Biochemist: The target is a DUF493 domain-containing protein from Phycisphaerae: MNNEMSSARPNFEYPCAWGYSLIAGQESHIHLAIRQTFGQHPVQIGELRKSSGGRWCAVNVDTTVTDESQRKSFLETLRKCVGIRYVL

The starting minibinder is: MIKELVEKIINVAKQVLDESKNKEFFEELVKEFKKKEIKSKEDIKEIMRKAYNEYGKDELSDEDYEILAFILVTVFEKFIQ

A model of the two together, with the target as the first chain:
């Protein structure tokens, strides 16, 4: 997904694949955020990665989104979850 | 494609670091990313280490370096996905 990193304009054809990268100081916060945001919505959860000093964890979450509203709603919900420092 | 990646990396780095407090490091980082063809996450790590060794030790804490490097590798991996 190469040219869709801009914020302003995509004409995505929905439903489509979409991925989020979650970055937090604790793995438990990542798992909680996934449960709270996606619930029963199907997701593929990648392997945990840690920063070189171990201070940070990241997990990629891949899913299918049905429209722009859902895509944006997932993003904003993830960003508000406790312990989530960045959502990319 | 490569220009788009470099622009994304630079924009994300600006969101993570206070550019005014890390000016020399940031300028070196931008220079190195524009100079090299980025083919892997190892290229990002190499560029980060070079900029850190030249300027960042005086300007960045270890914690700030760690999170920036981690984020930029994550951005790269999403870009090539």
């Amino acid at each position: 997904m190469n040219n869709e990193m801009s914020s302003a304009r995509p004409n995505f054809e929905y439903p489509c694949a979409w991925g989020y990268s979650l970055i937090a100081g604790q793995e438990s916060h990542i798992h909680l955020a996934i449960r709270q945001t996606f619930g029963q919505h199907p997701v593929q959860i990648g392997e945990l990665r840690k920063s070189s000093g171990g201070r940070w964890c990241a997990v990629n979450v891949d899913t299918t989104v049905t429209d722009e509203s859902q895509r944006k709603s997932f993003l904003e919900t993830l960003r508000k979850c406790v312990g989530i420092r960045y959502v990319l | 494609m490569i220009k788009e990646l470099v622009e994304k990396i630079i924009n994300v780095a600006k969101q993570v670091l206070d550019e005014s407090k890390n000016k020399e490091f940031f300028e070196e980082l931008v220079k190195e990313f524009k100079k090299k063809e980025i083919k892997s996450k190892e290229d990002i790590k190499e560029i980060m280490r070079k900029a850190y060794n030249e300027y960042g030790k005086d300007e960045l804490s270890d914690e700030d370096y760690e999170i920036l490097a981690f984020i930029l590798v994550t951005v790269f991996e999403k870009f090539i996905q």

How does it sit?

Structural biologist: Every structure and outcome here is computed, with no experiment behind it. The binder lays its fourth helix across the target's strands and the loop from Arg49 to Trp56. Binder Glu66 meets that loop, Phe70 lies beside it, and Val16, Ile67 and Ile71 touch target Tyr86.

Biochemist: Is the E66Y, K78Y variant predicted to bind worse?

Structural biologist: Yes, worse. Binder Glu66 hydrogen-bonds to target Ser51 and the backbone of Gly53, Gly54 and Arg55, and forms a salt bridge with Arg55. Tyrosine only grazes Ser52. Binder position 78 trades target Gly19 and Leu88 for Asn60 and Asp62, and the pose shifts. We keep the starting design.

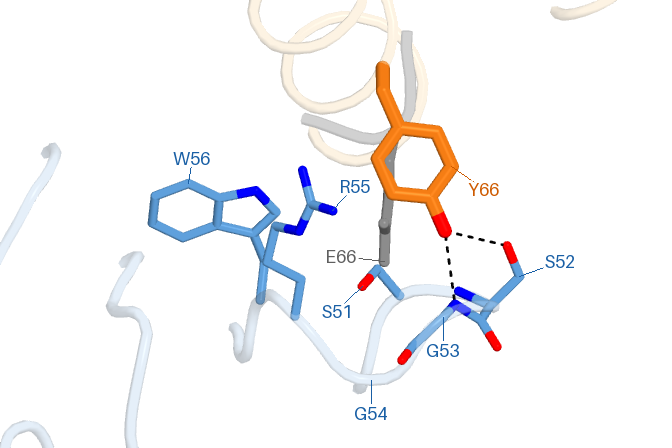
E66Y beside target Ser51 to Trp56, with the old side chain gray, the new one orange and target residues blue. The close-ups each come from a single predicted structure, whose polar contacts are dashed; the description keeps to bonds found in a majority of the models.

Biochemist: Should E66N with K78M engage the target more strongly?

Structural biologist: No, far less strongly, and the model finds no reliable pose. Asparagine is shorter than glutamate and neutral, while methionine lacks lysine's hydrogen-bonding amine. Either loss could matter.

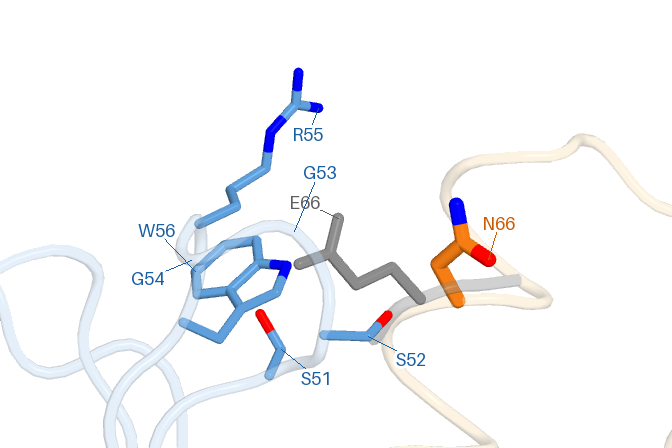
E66N beside target Ser51 to Trp56.

Biochemist: Which is predicted to bind more tightly, the K8Y, D62P, Q81L variant or the best design so far?

Structural biologist: The best design so far. Binder Tyr8 reaches target Met1 and Asn2, but Pro62 no longer brushes target Arg55, and Leu81 cannot keep glutamine's hydrogen bond to target Asp62. The binder shifts, and its Glu66 loses hydrogen bonds to target Ser51 and Gly53, which may outweigh the gains.

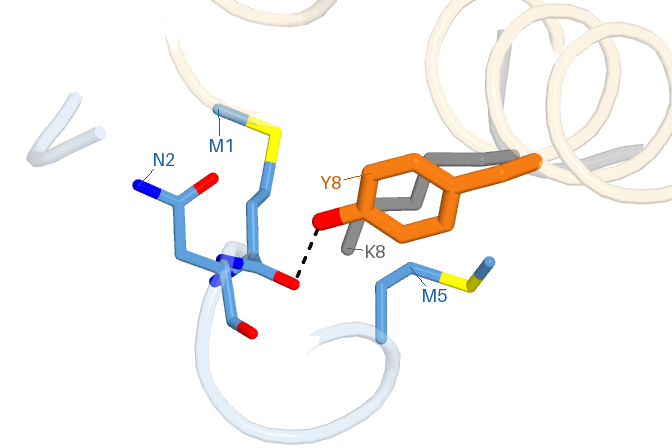
K8Y with target Met1, Asn2 and Met5, the old binder laid onto the new pose.

Biochemist: Do E66Q, F70W and E77A together worsen predicted binding?

Structural biologist: Yes, greatly, leaving no trustworthy pose. The binder gives up the charges that pair with target Arg55 and Arg49. Its Phe70 nestles among target Ile23, Arg49 to Ser51 and Trp56 to Ala58, where tryptophan may be too bulky. The three effects cannot be separated.

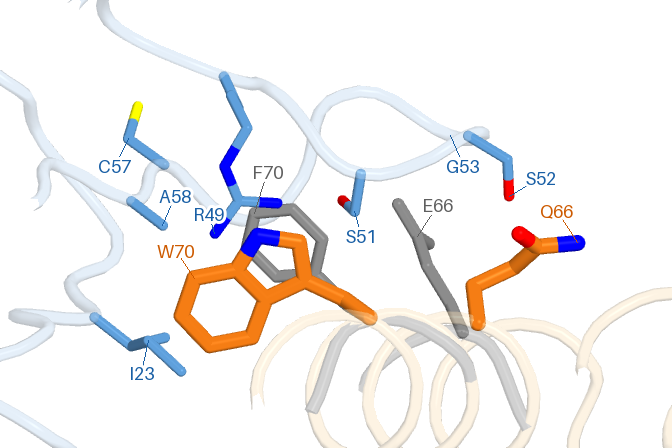
F70W and E66Q laid onto the earlier pose, with target residues including Ile23, Arg49 and Ser51.

Biochemist: Is V16E, in the first helix, expected to strengthen binding?

Structural biologist: No, it weakens it, and the pose becomes uncertain. Binder Val16 rests against target Tyr86, so a charge probably sits poorly where a small hydrophobic group meets that ring.

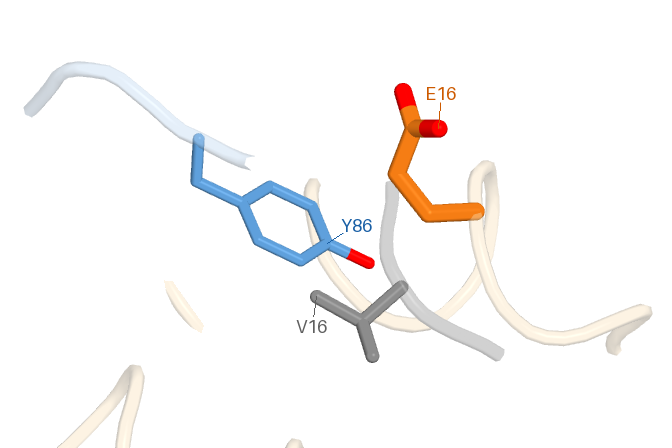
V16E laid onto the earlier pose, with target Tyr86.

Biochemist: Which does the model favor, F70Q with F79H or the best design so far?

Structural biologist: The best design so far, by a wide margin. The variant has no dependable pose. Binder Phe79 makes no steady target contact, so I suspect the loss of Phe70's broad nonpolar surface, although this round does not isolate it.

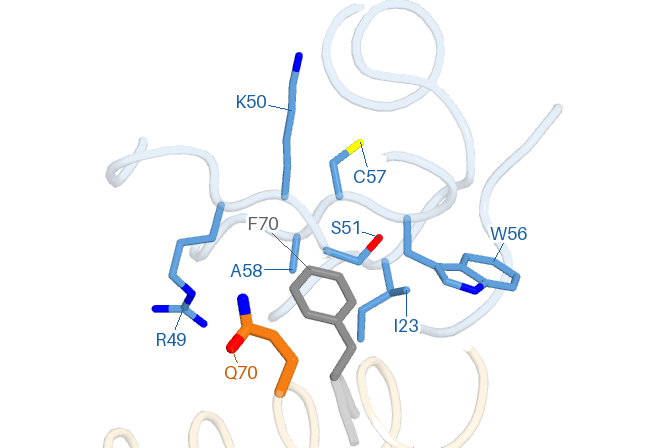
F70Q with target residues including Ile23, Trp56 and Ala58.

Biochemist: Is Q15D predicted to bind worse?

Structural biologist: No, better. Binder Gln15 has no stable partner, whereas aspartate touches target Tyr86 and hydrogen-bonds to it. Binder Val12 now meets target Tyr86 and Leu88, and Glu63 meets Trp56, though Ile67 leaves Tyr86. The short carboxylate plausibly anchors the first helix. Q15D carries forward.

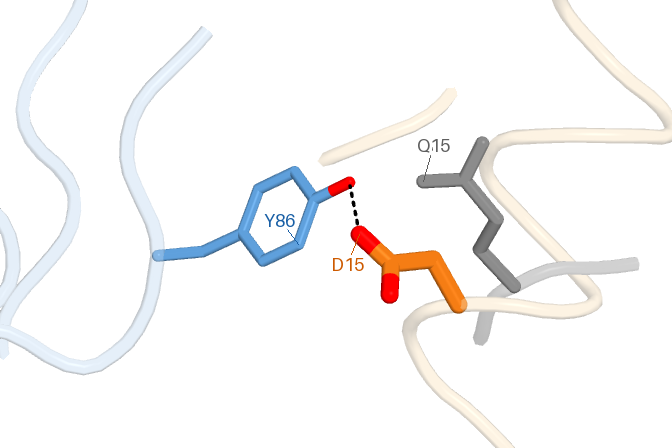
Q15D with target Tyr86.

Biochemist: Should adding F79Y give a stronger hold?

Structural biologist: No, predicted binding is about the same. Neither ring at binder position 79 steadily touches the target, so the added hydroxyl apparently finds no partner there. It is not kept.

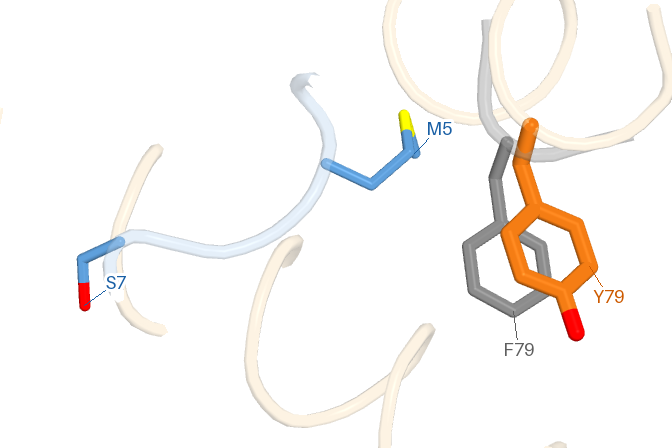
F79Y with target Met5 and Ser7.

Biochemist: Between the D15V, E66S, F70Y variant and the best design so far, which should bind more tightly?

Structural biologist: The best design so far, by a long way. The variant cannot be placed reliably. Valine cannot hydrogen-bond to target Tyr86, serine lacks glutamate's reach and charge, and tyrosine brings a hydroxyl into a close-packed site. Any of these could contribute.

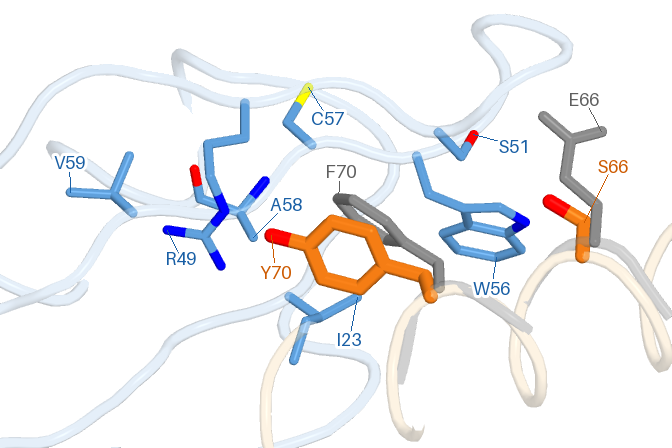
F70Y and E66S laid onto the earlier pose, with target residues including Ile23, Ser51 and Trp56.

Biochemist: Is the E66D, K78L, I80F variant expected to bind worse?

Structural biologist: Yes, worse. Binder Asp66 keeps the charge but contacts only target Trp56, suggesting it is too short for the loop's hydrogen bonds. Leu78 still touches target Leu88 but loses lysine's bond to the Gly19 backbone. Binder position 80 stays out of contact, and Phe70 slips off target Arg49.

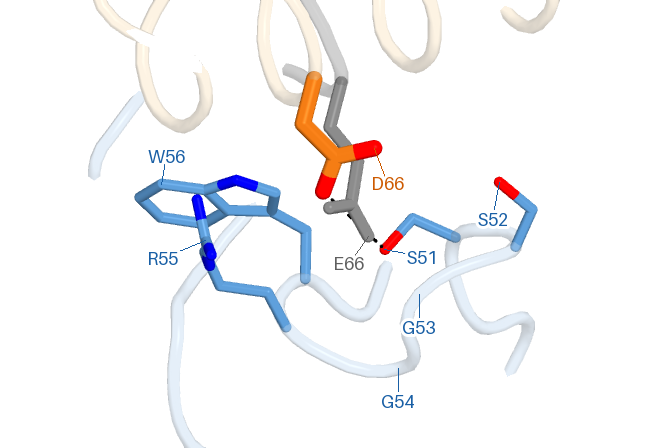
E66D beside target Ser51 to Trp56.

Biochemist: Does E66H alone strengthen the modelled interaction?

Structural biologist: No, it weakens it sharply, and no convincing pose remains. Here the loss traces to binder position 66 alone. A mostly neutral ring presumably cannot replace a carboxylate that accepts several hydrogen bonds and pairs with target Arg55.

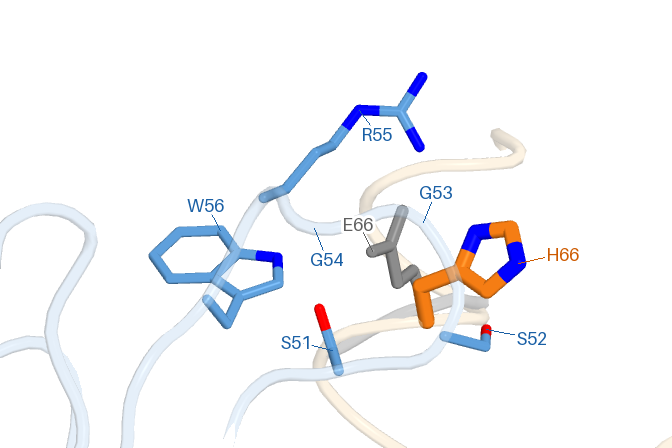
E66H laid onto the earlier pose, beside target Ser51 to Trp56.

Biochemist: Which has the tighter predicted binding, F70M with T74N and Q81Y, or the best design so far?

Structural biologist: The best design so far, by a large margin, and the variant's placement is uncertain. Methionine lacks the flat ring of binder Phe70. Asparagine lacks the methyl of Thr74, which touches target Leu88 and hydrogen-bonds to Arg49. Binder Gln81 only skims target Asn60, so I suspect the first two substitutions.

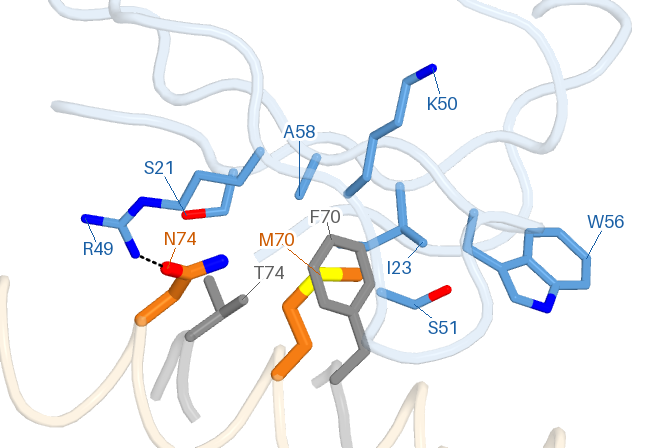
F70M and T74N with target residues including Ile23, Arg49 and Trp56.

Biochemist: Will E27K with I67L bind worse in the model?

Structural biologist: No, better. Binder position 27, in the second helix, contacts the target in neither form, and Leu67 touches target Trp56 and Arg85 just as isoleucine does. Binder Glu63 gains a backbone hydrogen bond with Trp56, while Thr74 loses its bond to target Arg49. Leucine may seat the helix better, but the contacts don't settle the cause. Both carry forward.

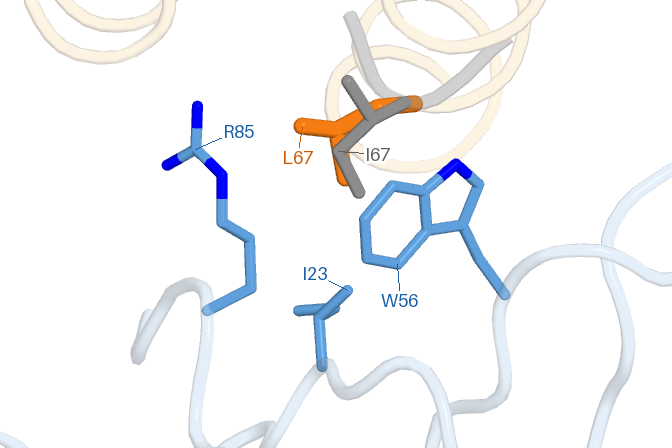
I67L with target Ile23, Trp56 and Arg85.

Biochemist: Are F79H and I80Q predicted to tighten the grip?

Structural biologist: No, it is about as strong, so neither is kept. Binder position 79 loses a faint touch on target Asn2, position 80 still has no partner, and Thr74 regains its bond to target Arg49. Histidine being tolerated here points further to F70Q as the trouble in their earlier pairing.

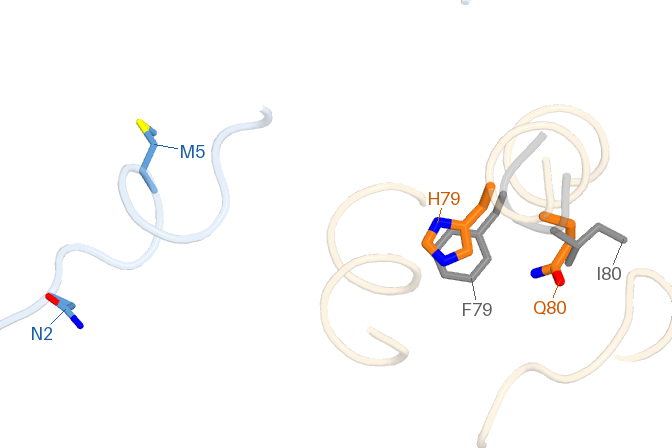
F79H and I80Q with target Asn2 and Met5.

Biochemist: Which should bind more tightly, the E63F, K78Q variant or the best design so far?

Structural biologist: The best design so far, by a great deal. No reliable pose emerges for the variant. Binder Glu63 lies against target Arg55 and Trp56, and Lys78 touches Leu88 and shares a backbone hydrogen bond with Asn2. Both substitutions remove a charge, and phenylalanine may also crowd the target's loop.

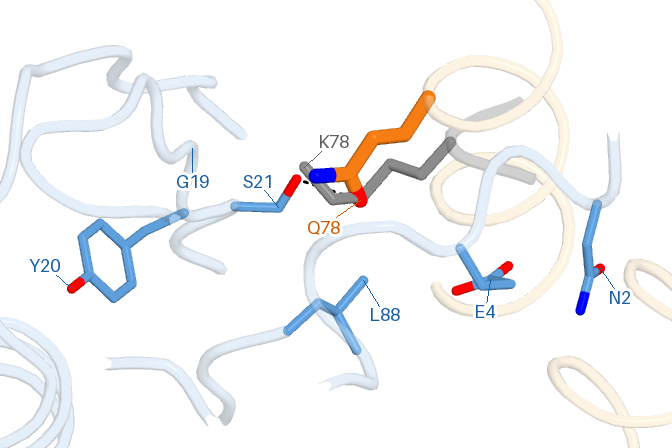
K78Q with target residues including Asn2, Ser21 and Leu88.

Biochemist: Is the K36I, A51L, T74I variant predicted to bind worse?

Structural biologist: No, better, and all three are kept. Binder positions 36, in a loop, and 51, in the third helix, stay off the interface. Ile74 touches target Leu88 as threonine does, but offers it a wholly nonpolar surface. Binder Ile71 gains target Ile23, and Glu77 recovers its salt bridge with Arg49. Improved packing is plausible, though no single substitution can take the credit.

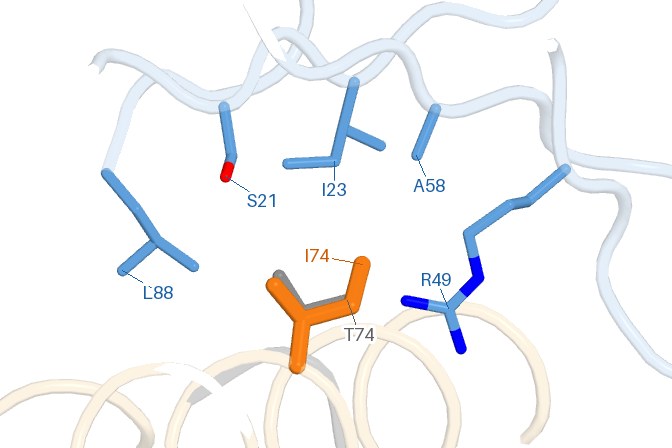
T74I with target residues including Ile23, Arg49 and Leu88.

Biochemist: Which design comes out best overall?

Structural biologist: The one carrying Q15D, E27K, K36I, A51L, I67L and T74I. It has a confidently modelled interface and far better predicted binding than the start: MIKELVEKIINVAKDVLDESKNKEFFKELVKEFKKIEIKSKEDIKEIMRKLYNEYGKDELSDEDYELLAFILVIVFEKFIQ

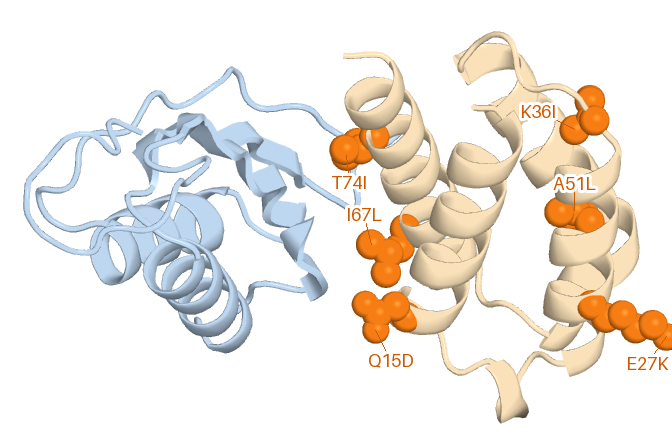
The final complex, with the target pale blue, the binder pale orange and side chains that differ from the start as orange spheres.

Biochemist: So what does this target want from a binder?

Structural biologist: The predictions favor glutamate at binder position 66, with the length and charge to engage the target's Ser51 to Arg55 loop, and phenylalanine at 70, between that loop and the adjoining strand. Every variant replacing either fares worse, though Phe70 is never changed alone.

They also favor nonpolar side chains at binder positions 12, 16, 67, 71, 74 and 75, covering target Ile23, Trp56, Tyr86 and Leu88. Around these, binder Asp15 hydrogen-bonds to target Tyr86, Glu63 lies against Arg55 and Trp56, Glu77 pairs with Arg49, and Lys78 bonds to Ser21. Binder positions 79 and 80 seem tolerant. The models argue against putting glutamate at 16, shortening or neutralizing Glu66, or giving up Phe70 or Lys78, although Lys78 too changes only alongside other residues.